Single and paired replacements in a nanobody against thioredoxin

The target was thioredoxin from Chloroflexota: MSEVNYVTKDKFKEDVLEAGTPILIDFTADWCGPCKMMAPVLAELAKEWEGKIKILKLDVDENKEIAARYGVMSIPTLMLFVNGEVAERLTGYKPKKKLIKKFREYIN

The starting binder was a nanobody, numbered sequentially along its chain: QVQLQESGGGLVQAGGSLRLSCAASGNTSSIYSMGWYRQAPGKEREFVAAILSPRFTLYADSVKGRFTISRDNAKNTVYLQMNSLKPEDTAVYYCASGPDDYWGQGTQVTVSS

Modelled complex:
């Protein structure tokens, strides 16, 4: 399966805010059961959305400053960054079909 | 469906303390996390604090060290203890719950100098 890479606070500006393509951030943690359930769905989508939306993970335990800056109140939380701004926000586990429907306009 | 009810707001002098409460009712078995946002006049709503698990809390930099979030799972209630209040803390404080983004109606906190 395609791997979804982690981003850290040290690379957040370069890899997310200054990215030329939409970046979907999965705010997650090792202790989060629903996050683990969603991980394979995101790995599939990362492959299907290659060149359209890049998917990255952010560990909230290791990057509390970023999680707080963007108001992450629960995990998993997905945030789509477009041109450095949050364009979409979705909380909780969602099946693949719902994720495709939510982000459809950004992959065409 | 979940309902959130905030309480504990009011008028306080700078340096003072308030404790906000947020009680959840309805289908509360689906709530994993609870937290607080605030919105001052003319400003965007901003994150204040969240409790995502018993051992994991988050705080905005502006309130860290002064505010403490806690949760009573038996009562489905979250608390925000606000100490050393400043006029800049004046805002409507909103309670929110995850993962389904339920929000309360807000409680006014006014900190006078």
């Amino acid at each position: 399966m395609s791997e979804v890479n982690y981003v850290t606070k040290d690379k957040f500006k370069e890899d997310v805010l200054e990215a030329g393509t939409p970046i979907l951030i999965d705010f997650t943690a090792d202790w989060c059961g629903p996050c683990k359930m969603m991980a394979p769905v995101l790995a599939e989508l990362a492959k299907e959305w290659e060149g359209k939306i890049k998917i990255l993970k952010l560990d909230v335990d290791e990057n509390k400053e970023i999680a707080a800056r963007y108001g992450v109140m629960s995990i998993p939380t997905l945030m789509l960054f477009v041109n450095g701004e949050v364009a979409e926000r979705l909380t909780g586990y969602k099946p693949k079909k719902k994720l495709i429907k939510k982000f459809r306009e950004y992959i065409n | 469906q979940v309902q959130l009810q905030e309480s504990g707001g009011g008028l306080v002098q700078a340096g003072g303390s308030l404790r906000l409460s947020c009680a959840a009712s309805g289908n509360t078995s689906s709530i994993y996390s609870m937290g607080w946002y605030r919105q001052a006049p003319g400003k965007e709503r901003e994150f204040v604090a969240a409790i995502l698990s018993p051992r994991f809390t988050l705080y905005a930099d502006s309130v860290k060290g002064r505010f403490t979030i806690s949760r009573d799972n038996a009562k489905n209630t979250v608390y925000l203890q606000m100490n050393s209040l400043k006029p800049e803390d004046t805002a409507v404080y909103y309670c929110a719950s995850g993962p389904d983004d339920y929000w309360g109606q807000g409680t006014q906190v006014t900190v006078s100098s």

Every structure and binding outcome described here was predicted by computation, and none was measured.

In the first step, G98A, in the binder's CDR3, worsened predicted binding sharply. The glycine had only grazed S74, in a target loop, and with alanine there the complex could not be modelled reliably. Glycine needs little room and allows backbone angles that other residues resist, and either property may have mattered. The starting design remained the parent, the design on which each replacement was made and against which it was judged.

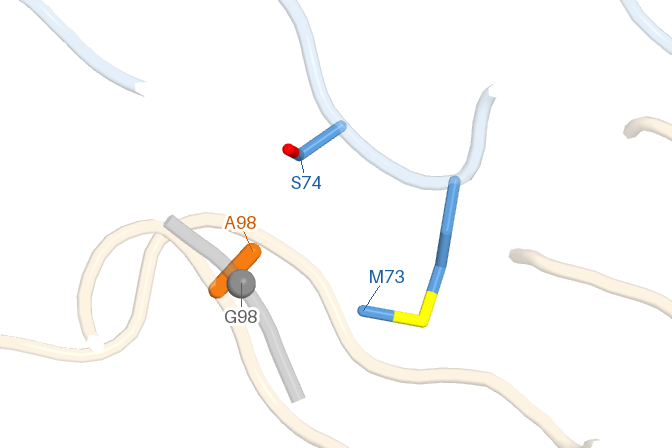
G98A is shown near target M73 and S74, with the old side chain in gray, the new one in orange and target residues in blue. The close-ups each come from a single predicted structure, whose polar contacts are dashed; some don't hold up in repeat predictions, and the text doesn't count them.

The G98S variant was predicted to bind more weakly than the parent. Serine offered a hydroxyl that could in principle have paired with target S74, but no dependable binding geometry emerged. A small polar side chain was apparently no substitute for glycine, which was retained.

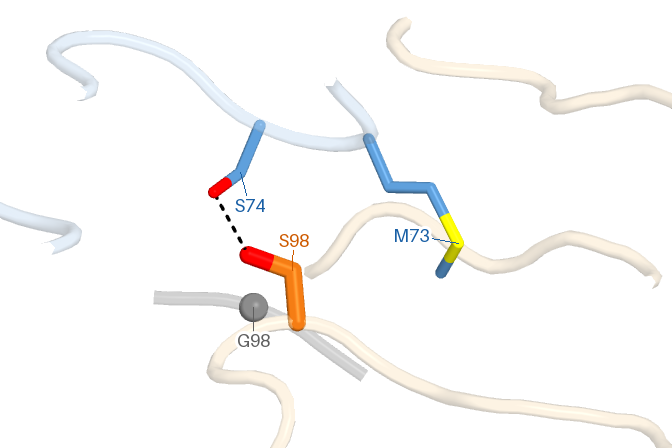
G98S is shown with target M73 and S74.

T57M, in CDR2, appeared inconsequential for predicted binding. Neither threonine nor methionine made lasting contact with the target, which probably explained the tolerance. Elsewhere, the binder's D61 came near the target's E65, a pairing of like charges that brought no evident net penalty. The replacement was not adopted at this step.

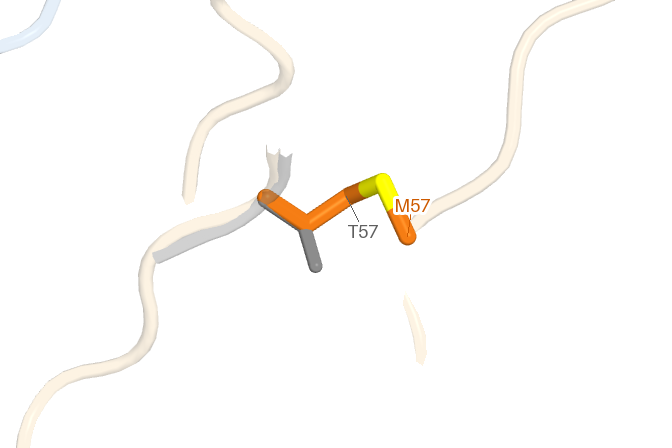
T57M is shown with no target residue near enough to be drawn.

The S33Y variant, modelled with the target, was seemingly a much weaker binder. In the parent, this CDR1 serine formed a hydrogen bond to the backbone of target M73 and rested against S74. The variant had no trustworthy placement. Tyrosine also has a hydroxyl, but carries it at the far end of a ring, probably too far out for a bond made at such close range. Serine stayed.

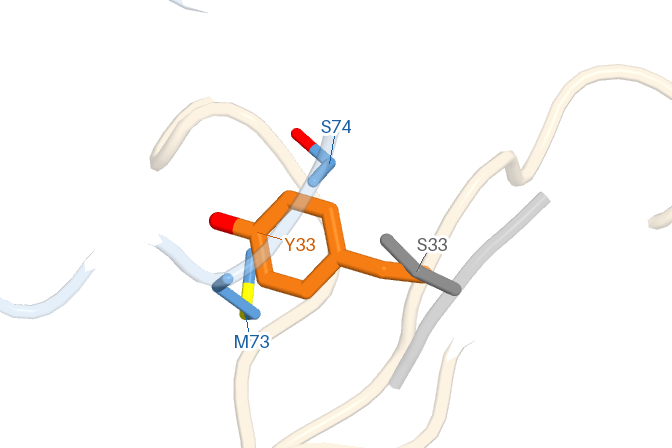
S33Y is shown with target M73 and S74, the variant superimposed on the parent's pose.

The complex bearing L52I, in CDR2, was predicted to be looser than the parent's. The leucine had lain along target M73, S74 and I75, whereas the isoleucine variant could not be positioned with confidence. The two residues are equal in size and similarly hydrophobic, but isoleucine branches nearer the backbone, so the loss suggested that shape mattered here. The replacement was discarded.

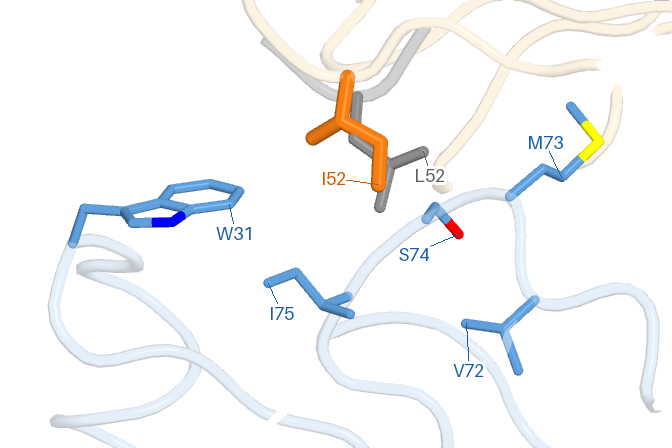
L52I is shown with target W31, V72, M73, S74 and I75.

With S33M and G98Q together, predicted binding worsened. Both original residues had bordered target S74, and the variant's binding geometry was uncertain. Methionine removed the hydroxyl available for bonding to the backbone of target M73, while glutamine put a long side chain where there had been none. Both positions had already resisted other replacements, so the loss could not be assigned to either, and neither was kept.

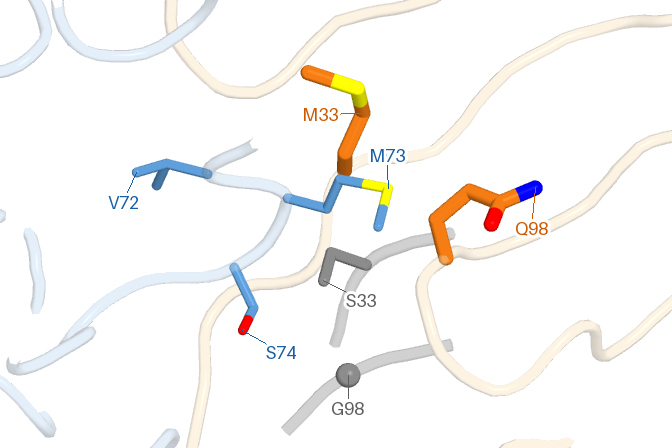
S33M and G98Q are shown with target V72, M73 and S74.

The L58V variant was predicted to bind far more weakly than the parent. This CDR2 leucine had leaned on K64 and A67 in a target helix, where the hydrocarbon stem of the lysine and the methyl of the alanine offered a nonpolar surface. Valine gave no reliable model of the complex. Being shorter and branched at its base, it may have failed to reach the helix, and leucine was retained.

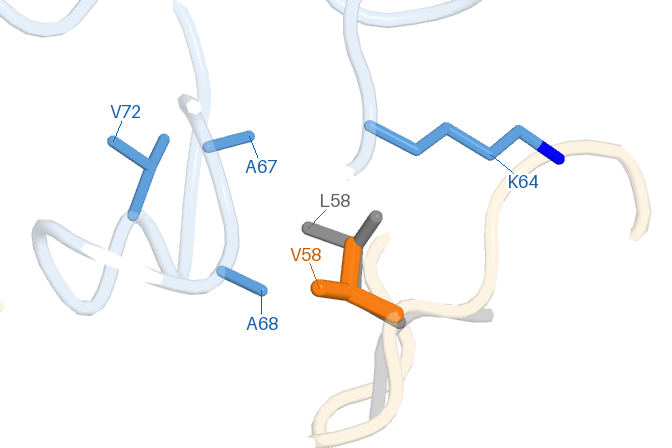
L58V is shown with target K64, A67, A68 and V72.

The pairing of A50W in CDR2 with D101N in CDR3 appeared highly detrimental to predicted binding. The alanine had sat against target M73, the aspartate had no persistent target contact, and the variant found no convincing placement. Crowding of M73 by the large indole ring was a plausible cause, although the loss of charge at binder position 101 was not tested separately. Both replacements were dropped.

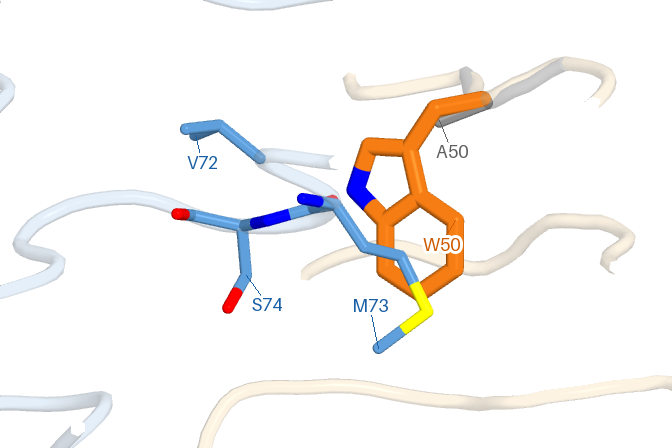
A50W is shown with target V72, M73 and S74, the variant overlaid on the parent's pose.

The variant carrying T57M and the CDR3 replacement A96G, modelled with the target, was seemingly a stronger binder. The new methionine brushed target K64, while the glycine kept only a trace of the alanine's contact with target M73. Since T57M alone had been neutral, A96G seemed to be involved, perhaps by giving M73 more room or relaxing the base of CDR3. It was never tried alone, however, and the pair may have acted jointly. This variant became the parent.

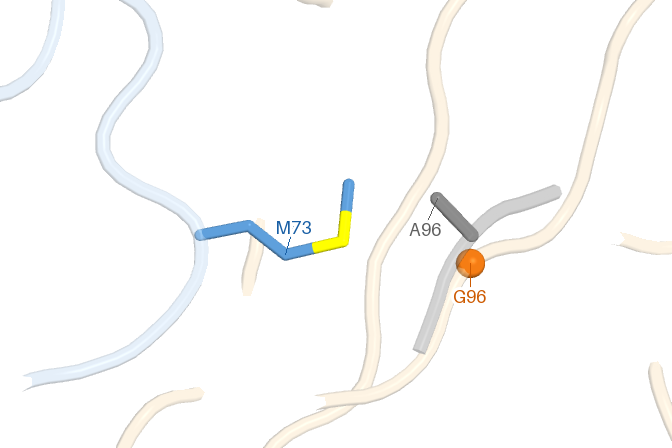
A96G is shown with target M73.

The complex bearing F56A, in CDR2, was predicted to be looser than that of the new parent. The phenylalanine ring had spread across target W31, V60, D61 and K64, but alanine made only faint contact with W31 and D61. The binder's L58 gained a contact with target V72, which apparently did not make up for the lost surface. The parent was unchanged.

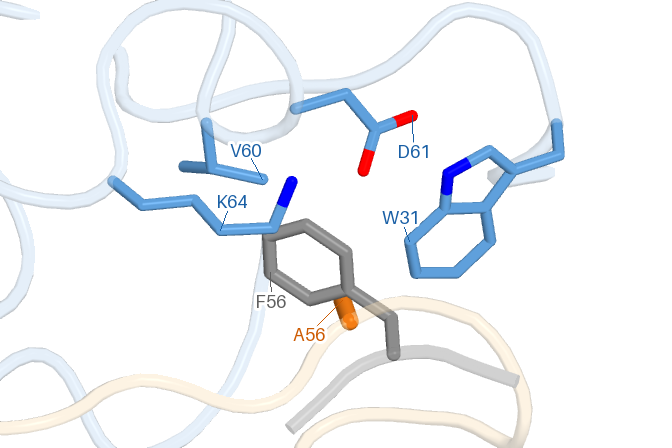
F56A is shown with target W31, V60, D61 and K64.

With F56T, predicted binding improved greatly. Threonine gave up the ring's contacts with target V60 and K64, but stayed against W31 and formed a hydrogen bond to target D61. The binder's L52 now met W31, and L58 again reached V72. That V72 contact had also appeared with alanine, so neither it nor the removal of bulk was a sufficient explanation. More probably, threonine suited a mixed site, offering nonpolar surface to the tryptophan and a hydroxyl to the aspartate. F56T was carried forward.

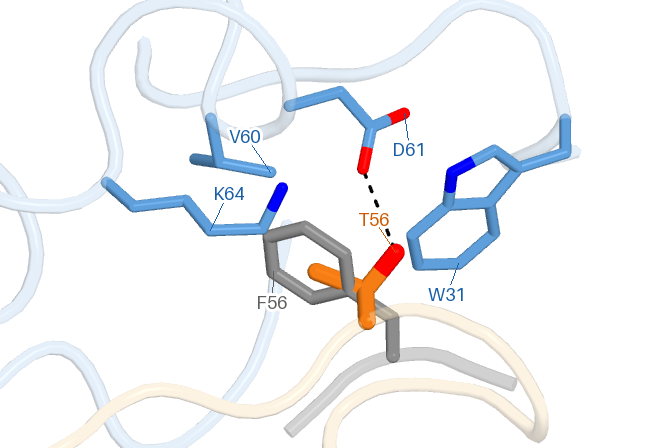
F56T is shown with target W31, V60, D61 and K64.

The Y32N variant, altered in CDR1, was predicted to bind more tightly than the parent containing T56. The tyrosine had merely skimmed target P34, and the asparagine made no sustained target contact, so the contacts did not explain the gain. An indirect effect on the loop bearing the binder's S33 was one possibility. Y32N was incorporated into the parent.

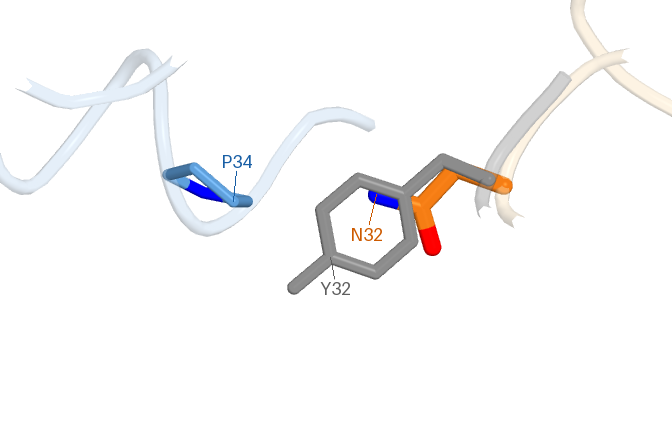
Y32N is shown with target P34.

Y59F, in CDR2, appeared to make little difference to predicted binding. Tyrosine and phenylalanine both had only marginal contact with A68 in the target helix. The hydroxyl that distinguishes them seemed to contribute little at this edge of the interface, and the parent kept its tyrosine.

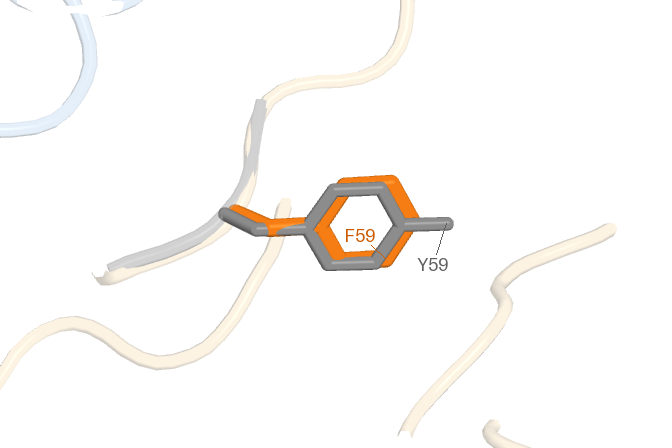
Y59F is shown without target residues, none being close enough to draw.

The L52A variant, modelled with the target, was seemingly a far weaker binder. In the current parent, the leucine bridged target W31, V60 and M73, and with alanine the binding geometry became uncertain. Shortening the side chain probably left a gap among these hydrophobic residues. Together with the earlier isoleucine result, this suggested that both the volume and the shape of leucine were needed, and it was retained.

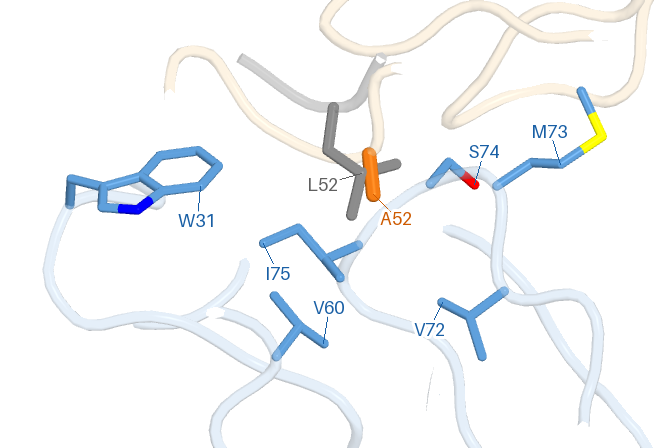
L52A is shown with target W31, V60, V72, M73, S74 and I75.

The complex bearing G98T was predicted to be much looser than the parent's. Threonine pressed against target S74, which glycine had scarcely reached, so closer contact did not mean better predicted binding. Every side chain tried here had accompanied a loss, though not in proportion to its size. The pattern was consistent with a need for glycine's backbone freedom or for open space beside S74, and glycine stayed.

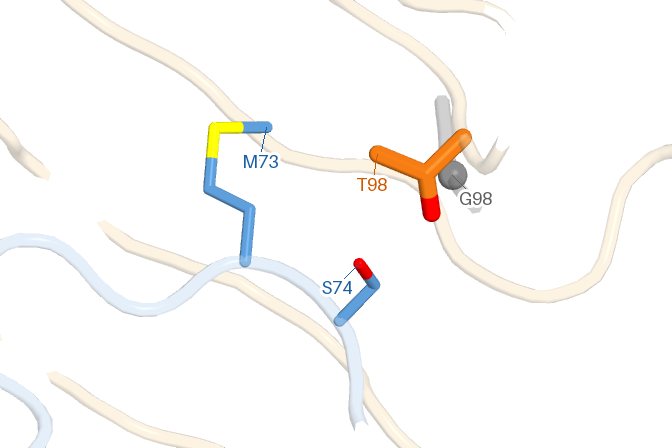
G98T is shown with target M73 and S74.

With S53L, in CDR2, predicted binding fell steeply. Serine had nestled against target W31, whereas the larger leucine hardly met it. The binder's P54 came into contact with W31, and L58 lost its contact with target V72. These shifts suggested that leucine had displaced the loop, even though a hydrophobic side chain might seem a natural partner for tryptophan. The replacement was rejected.

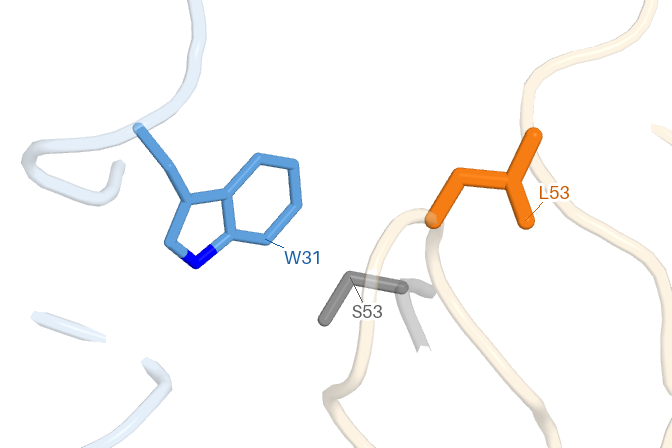
S53L is shown with target W31.

The best design overall carried Y32N, F56T, T57M and A96G. It had a confidently modelled interface and was predicted to bind far better than the starting nanobody.

Its sequence was: QVQLQESGGGLVQAGGSLRLSCAASGNTSSINSMGWYRQAPGKEREFVAAILSPRTMLYADSVKGRFTISRDNAKNTVYLQMNSLKPEDTAVYYCGSGPDDYWGQGTQVTVSS

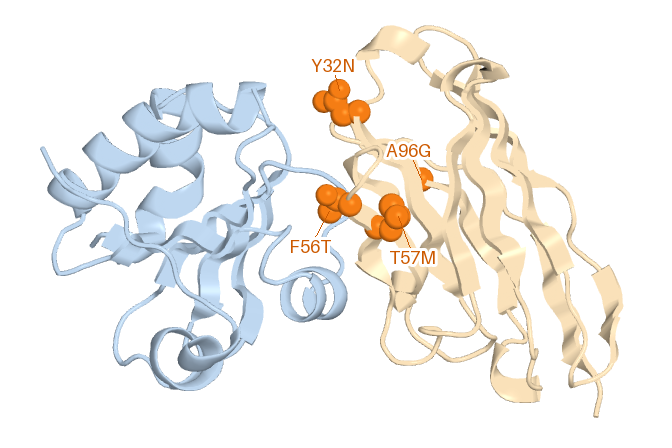
The whole final complex is shown with the target in pale blue, the binder in pale orange and the side chains that differ from the start as orange spheres.

Taken together, the predictions favored a binder that surrounded target M73 and bonded to the exposed backbone nearby. The binder's Y37, A50, L52 and W103 lay against M73, while S33 formed a hydrogen bond to its backbone and Y37 to that of target G71. Binder F47 covered target A68 and G71, and the backbone of binder P99 bonded to target T91. Of these, Y37, F47, P99 and W103 were never varied, so their importance was inferred from contacts alone.

Among the binder positions tested, the predictions favored leucine at 52 to span target W31, V60 and M73, and leucine at 58 to reach K64, A67 and V72. At 56 they favored threonine, which could both lie against W31 and bond to target D61. They preferred small residues where the approach was close: serine at 33 and 53, glycine at 98 and, on evidence from paired replacements only, alanine at 50 and glycine at 96. Asparagine was preferred to tyrosine at 32 for reasons that remained unclear, while 57 and 59 tolerated the replacements tried. The predictions argued against shortening or reshaping either leucine, against cutting position 56 back to alanine, and against adding bulk beside target W31, M73 or S74 simply to make more contact.